Target, a bacterial MalT-like TPR domain: MDGLRKAGTTHHLPRGLLTRAWLRSLENYDEGARADLDEAWEIAERGPMRLHMADIHLYRARLFHGVKPCPWKSPQEDLATAERLINECGYHRRDGELADAKQAILGLKHSA

Starting binder, a nanobody: EVQLVESGGGLVRAGGSLRLSCAASLRFFRDDGAIIGWFRQDPGKEREFVAAIAIDDGLTSYPDSVKGRFTISKDNARNAVYLQMNNLKPEDTAVYYCAVFQPGSRSREELAYWGQGTQVTVSS

The two are predicted to dock like this:
């Protein structure tokens, strides 16, 4: 985190915060994960960094769909917003991740 | 399709060391943004988080119970992740599982691939 801030590459800082939020979620440290997501949002919104905004909505939905109460409006709204931004920006690198999140959160089930 | 293979478990005396290995499919090391981690479980108990590493940037995480004693590392050339376990205690006895969490998954139950597990036994 500090290296990204010191290097003046603030457009890369939201990515590091997303990674740390994910690690914190694996630890069941949801408060810290939310704090990281909120900081990433502040940075991306000021840009605006629309690709990062899409990624943040994906992470909010992924990491918190099983957490009650939802810290934001809903995981379903986060997915819808992420999908819209991905399509509007042509950010199709995330299409696979979006599909996986929709399956996990909206109840699409596949046997292995 | 084999996703993960653990190795390196065994029997060791308290205070000893073991090194666990998790060989994972190449795709998890090619800028996929995966997290690879270790979890452990005693019979009849829930799985406990032990360590994780983000493959892209090397960021690691540990719970207090193992911090300072366990070290997770990655070797991109071998598509492997290692858990160095030092100063082992009887409380560390468990089956240790390697897991891969890809972008789009939540860690506990979804879109994760798990290994078969390797037994670690620490005798008094």

The site is mostly helical, with a hydrophobic patch at target W22, L23 and L26 and charged residues such as E27, R62, R94, E97 and D100 nearby. At the start, binder I35 (CDR1), L59 and S61 (CDR2) and F101 (CDR3) lie against that patch, while CDR3 also reaches target N28, R62 and D100.

Every structure and binding verdict here comes from computation, not experiment. Numbering is sequential along each chain rather than by an antibody scheme, and the baseline is the best design so far.

## Variant 1

One would expect the A54->M, S61->A variant to bind more weakly than the baseline. It has no reliable pose, so the cause is uncertain. In CDR2, A54 only grazes target T19, but S61 rests on target L23 and hydrogen-bonds to E27, which an alanine side chain cannot do.

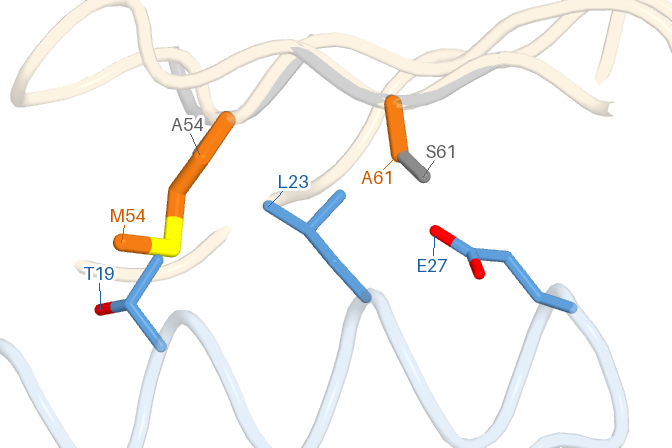
A54->M and S61->A laid onto the earlier pose near target T19, L23 and E27, with old side chains gray, new ones orange and target residues blue. The close-ups each come from a single predicted structure, whose polar contacts are dashed; the text goes by what most predictions agree on, which may be fewer bonds.

## Variant 2

The G33->W, E110->S form is predicted to grip the target about as tightly as the baseline, which stays. The CDR1 tryptophan packs against target W22, D55, Y59 and R94, where glycine hardly reaches. In CDR3, serine gives up a faint contact with target A104. The added packing brings no net gain.

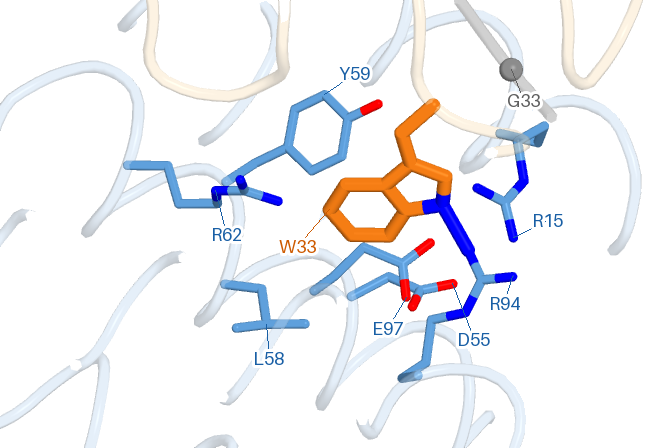
G33->W near target D55, Y59 and R94.

## Variant 3

Together, S105->A and R106->Y in CDR3 are modelled as roughly affinity-neutral, and neither is kept. The pose shifts, and tyrosine replaces a loosely placed arginine, packing on target residues including R62 and A104 and hydrogen-bonding to H65 and E97. Position 105 loses its backbone bond to target R62, which may offset this.

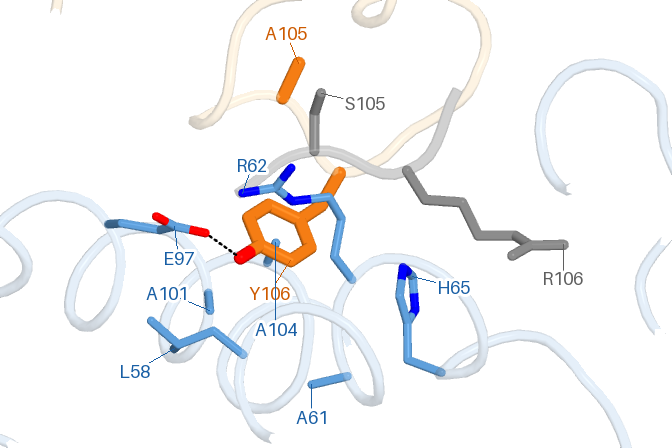
R106->Y and S105->A near target R62, H65, E97 and A104.

## Variant 4

With G104->Y and S107->R in CDR3, weaker binding is expected. No dependable pose emerges. In the baseline, G104 skims target R62 and E97, and S107 lies on target L26. Two much larger side chains may be hard to accommodate there.

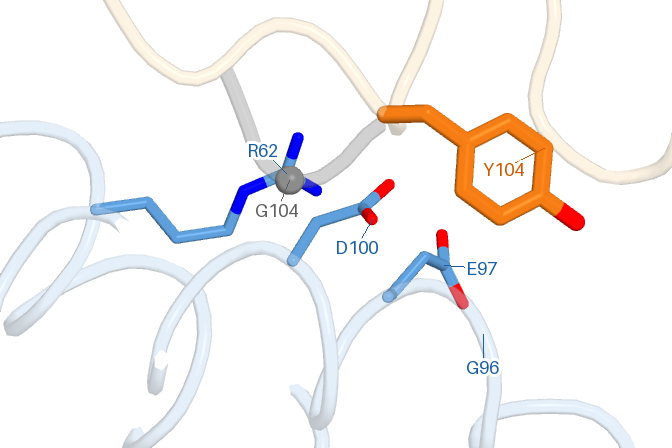
G104->Y near target R62, E97 and D100.

## Variant 5

The Q102->R, P103->E, R108->I form of CDR3 has about the same predicted grip, so the baseline stands. Two marginal positions become engaged: R102 forms a salt bridge with target D100, while E103 pairs with target R94, packs on W22 and Y59, and hydrogen-bonds to Y59 and R62. Isoleucine loses the bond from R108 to target N28, possibly cancelling these gains.

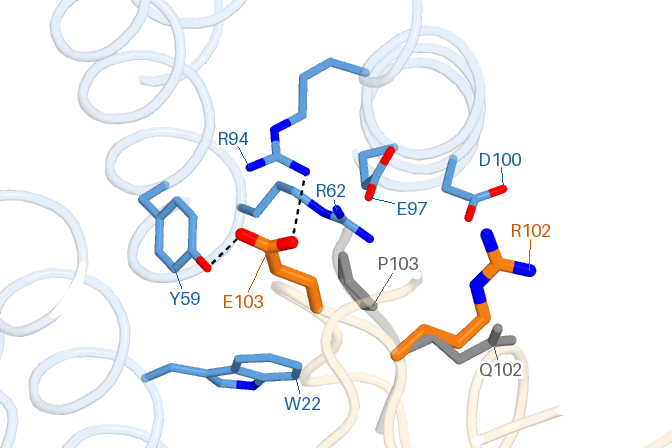
P103->E and Q102->R near target W22, Y59, R94 and D100.

## Variant 6

The combination of L59->D, Q102->D and L111->Y is computed to reduce affinity. Its pose is unresolved, so explanations are tentative. Aspartate in CDR2 replaces a leucine that packs on target R20 and L23. In CDR3, the other aspartate could repel target D100, on which binder L111 also rests.

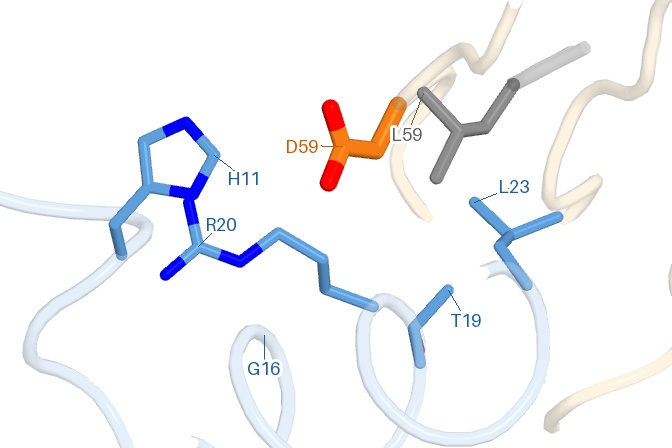
L59->D near target T19, R20 and L23.

## Variant 7

One would expect the G33->N, Q102->K, P103->L, S105->G variant to bind more tightly, and it becomes the baseline. K102 forms a salt bridge with target D100. Unlike the barely engaged proline, L103 packs against target W22, Y59, R94 and E97, and its backbone bonds to R62. Position 105 moves its backbone bond from target R62 to W22, while N33 makes only light contacts. The closer CDR3 fit probably helps, though no replacement is tested alone.

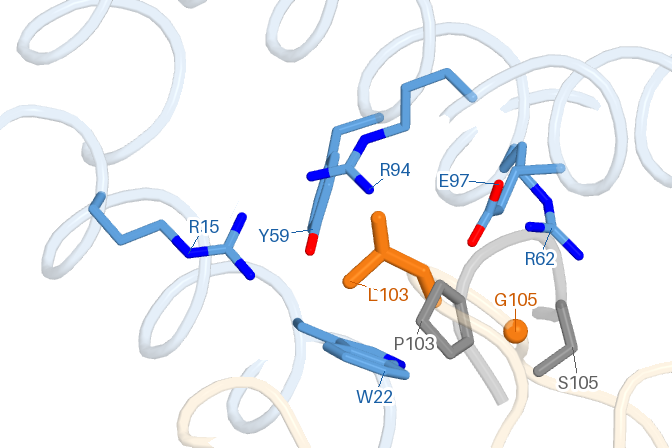
P103->L and S105->G near target W22, Y59, R62, R94 and E97.

## Variant 8

The A34->Y, I35->L form of CDR1 is predicted to hold the target less tightly. Leucine packs on target W22 and L23 just as isoleucine does, and tyrosine adds only a glancing contact with W22. These contacts do not explain the loss.

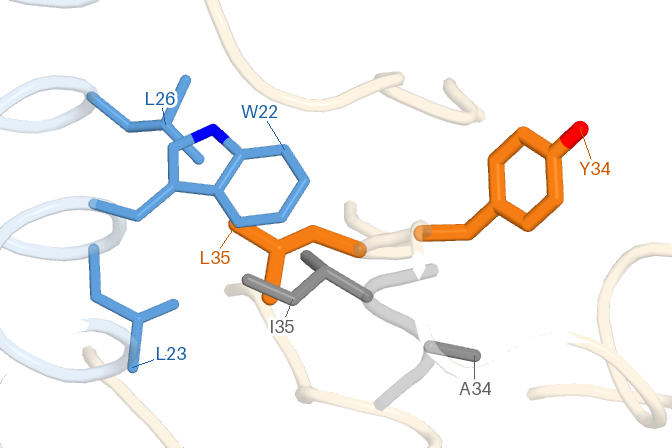
I35->L and A34->Y near target W22, L23 and L26.

## Variant 9

Pairing N33->G with L103->E lowers the modelled affinity. The pose shifts, and glycine drops light contacts with target R15 and R94. Glutamate forms salt bridges with both arginines, but sits near the like-charged target D55 and retains only W22 among leucine's packing partners. This mixed-charge surface may suit an uncharged side chain better.

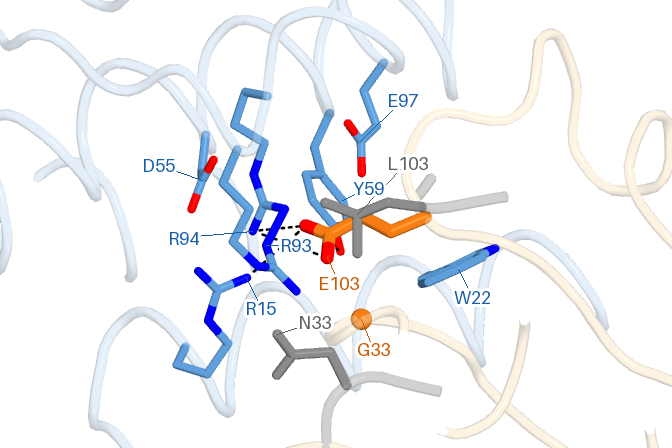
L103->E and N33->G near target R15, W22, D55 and R94.

## Variant 10

The D57->T, G104->Y, R106->Y variant is expected to bind more weakly. Position 57 in CDR2 still just brushes target T19, and Y104 packs on target E97 in a shifted pose. Baseline R106 now hydrogen-bonds to target S25 and the L63 backbone, whereas tyrosine finds no lasting contact. Arginine appears to have more to lose than it did in variant 3.

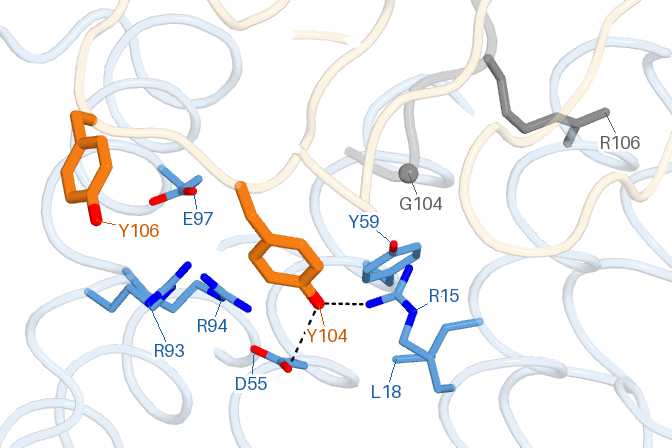
R106->Y and G104->Y near target Y59, R94 and E97, with the old binder laid onto the new pose.

## Variant 11

The L59->Y, T60->Y, G104->L, R106->I form has a looser predicted grip. As the pose shifts, CDR2 position 59 leaves target R20 and L23 for T19, and position 60 loses its slight touch on L23. L104 packs on target E97 and D100, and I106 on target W22 and L63. That packing may not repay the loss of arginine's hydrogen bonds.

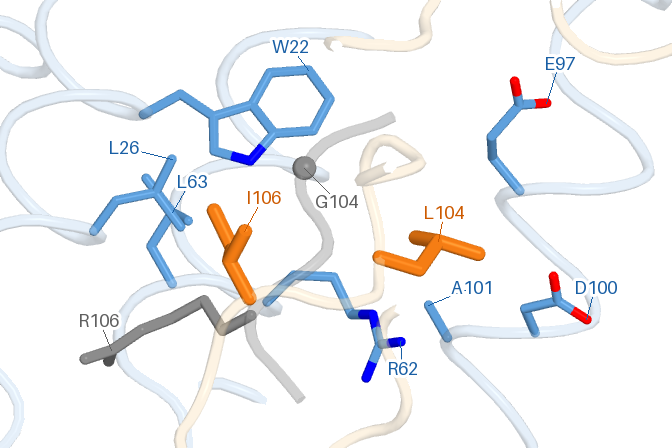
R106->I and G104->L near target W22, L63, E97 and D100.

## Variant 12

Together, I35->L and R108->I are computed to enhance affinity, and both are carried forward. Position 35 keeps its packing on target W22 and L23, and 108 has no stable contact before or after. The gains appear elsewhere: binder D32 pairs with target R15, the binder Y62 backbone bonds to target E27, and R106 bonds to target N28. The effect seems indirect, and since I35->L also appears in the losing variant 8, context probably matters.

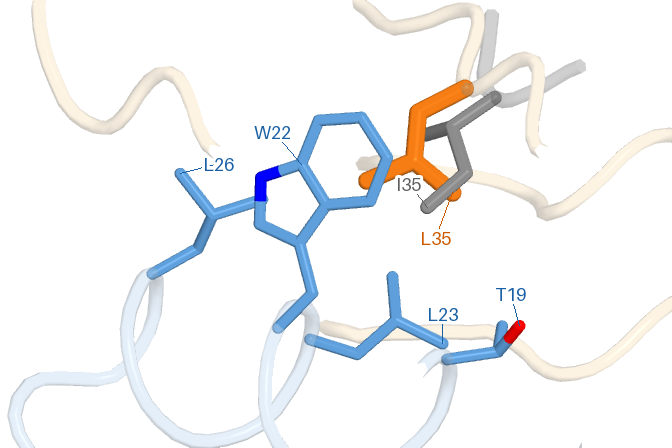
I35->L near target W22, L23 and L26.

## Variant 13

One would expect the N33->Y, L59->Y, E110->S variant to bind far more weakly. No trustworthy pose is found. Serine cannot keep the salt bridge that E110 now makes with target R62, and tyrosine may disturb leucine's fit on target L23. N33 has only light contacts to lose.

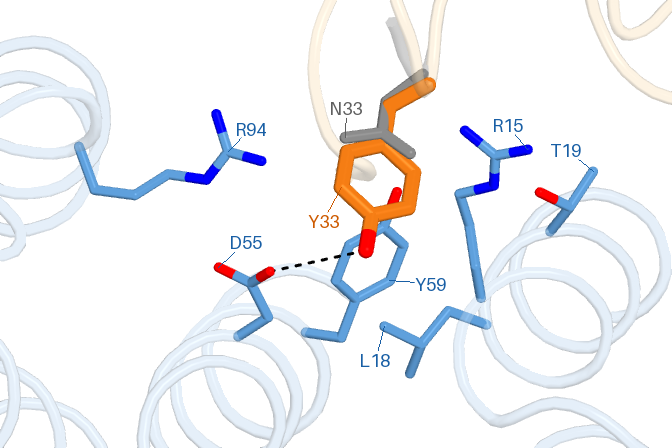
N33->Y near target R15, Y59 and R94.

## Variant 14

The L35->T, R106->Q form is predicted to grip much less tightly, and its placement is uncertain. Threonine offers less hydrophobic surface to target W22 and L23. Glutamine is shorter than arginine and uncharged, so it cannot keep the salt bridge to target D30 and may miss the bonds to S25, N28 and L63. Either loss could be responsible.

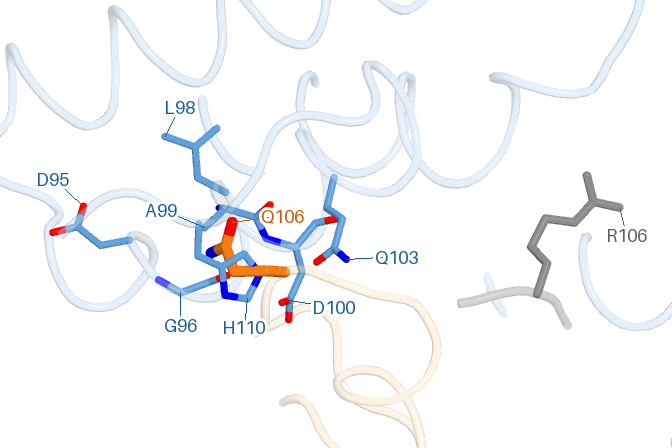
R106->Q laid onto the earlier pose, with target D95, D100 and Q103 among the residues drawn.

## Variant 15

In CDR3, S107->Y with E109->S raises the modelled affinity and sets a new baseline. Where serine has no steady partner, tyrosine packs on the target loop at H65 and G66 and hydrogen-bonds to the G66 backbone. Position 109 stays uninvolved. Binder E110 gains packing on target A104, while R106 loses a bond to target S25. The new loop contact is the likeliest contributor.

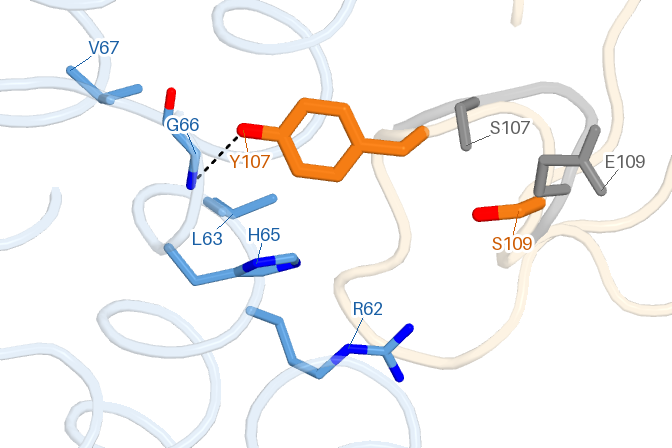
S107->Y and E109->S near target H65, G66 and V67.

## Variant 16

With D32->Q and R106->Y, much weaker binding is expected. CDR1 loses its salt bridge to target R15. Tyrosine merely packs on target L26, giving up arginine's links to S25, N28, D30 and L63. The pose shifts, and binder S61 and L103 lose contacts too, suggesting that one or both charged residues hold the binder in position.

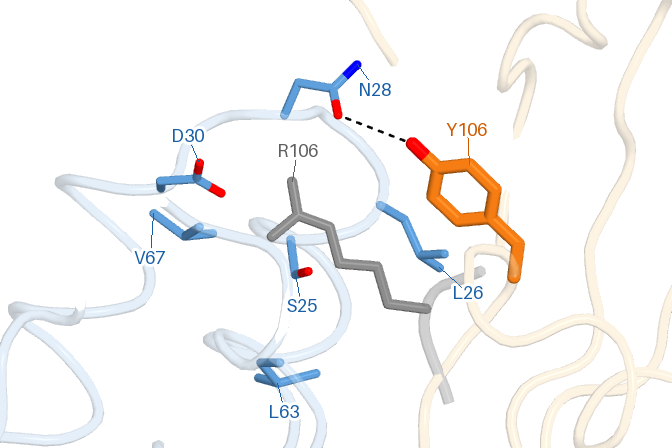
R106->Y near target S25, L26, N28, D30 and L63.

## Variant 17

The N33->G, F101->P, K102->E, Y107->S form has a far looser predicted grip. Glycine loses a hydrogen bond to target R94, proline keeps target W22 but not L26, and serine releases the target's H65 and G66. E102 pairs with target R62 but brings a negative charge close to D100, lysine's former partner. With so many losses, none can be singled out.

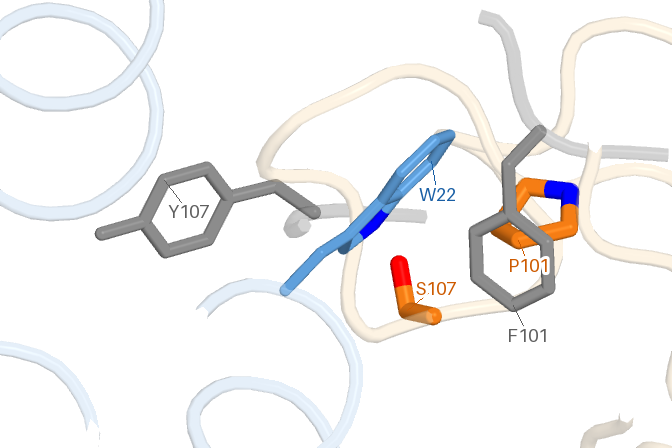
Y107->S and F101->P with target W22, the old binder laid onto the new pose.

## Variant 18

The N33->M, S61->P pair is computed to reduce affinity. Methionine trades the bond to target R94 for broad packing, including on L58 and Y59. Proline still touches target L23 but loses serine's hydrogen bonds to L23 and E27. In the shifted pose, binder D32 leaves target R15 and approaches the like-charged E97. The lost polar contacts plausibly outweigh the packing.

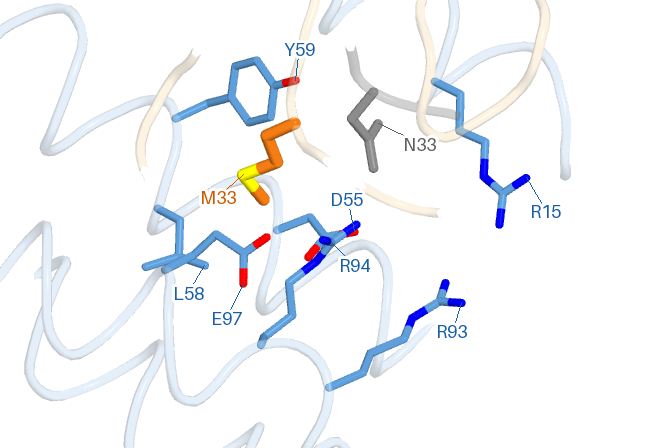
N33->M near target L58, Y59, R94 and E97.

## Variant 19

One would expect the R30->T, A34->Y, D56->E variant to bind more tightly, and all three are kept. Their own contacts do not explain why: CDR1 position 30 has no steady partner, Y34 only grazes target W22, and CDR2 position 56 loses its salt bridge to target R15. Binder K102 gains packing on target E97, and R106 on target L26, hinting at an indirect adjustment.

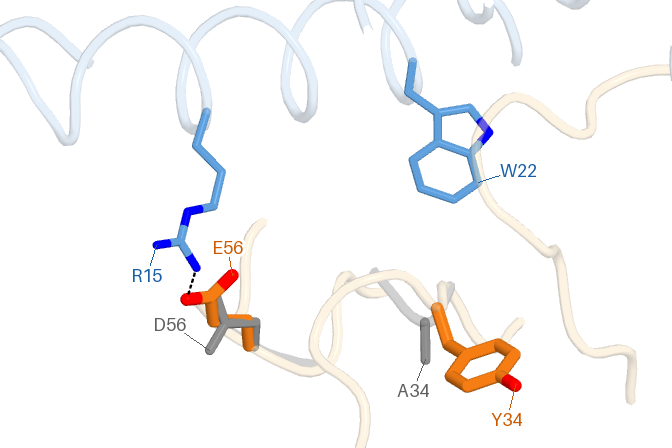
D56->E and A34->Y near target R15 and W22.

## What the target wants

Variant 19, which builds on variants 7, 12 and 15, is the best design overall. Its modelled interface is confident, and it is predicted to bind far better than the starting nanobody.

Final sequence: EVQLVESGGGLVRAGGSLRLSCAASLRFFTDDNYLIGWFRQDPGKEREFVAAIAIEDGLTSYPDSVKGRFTISKDNARNAVYLQMNNLKPEDTAVYYCAVFKLGGRYISELAYWGQGTQVTVSS

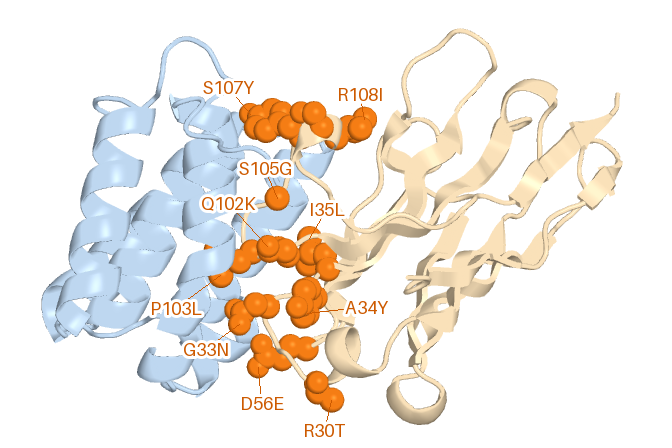
The final complex, with the target pale blue, the binder pale orange and side chains that differ from the start as orange spheres.

The predictions favor hydrophobic side chains over target W22, L23 and L26, supplied by binder L35, F49 and F101, plus a leucine at 103 against target L58, Y59, R94 and E97. They also favor a tyrosine at 107 for the target loop at H65 and G66.

Around this packing, the preferred polar groups match their neighbors. Binder R106 links target S25, N28, D30 and L63, K102 pairs with target D100, and E110 with target R62. Binder S61 hydrogen-bonds to target L23 and E27, and framework Y62 and K67 also engage E27. In CDR1, D31 and D32 finish paired with target R93, and N33 bonds to target R94.

Because replacements always come in groups, the cautions are inferences. The predictions argue against acidic residues at 102, bulky ones at 104, aspartate or tyrosine at 59, and replacing S61 or a fully engaged R106. Extra packing is not enough in itself, and they disfavor gaining it at the expense of established hydrogen bonds and salt bridges.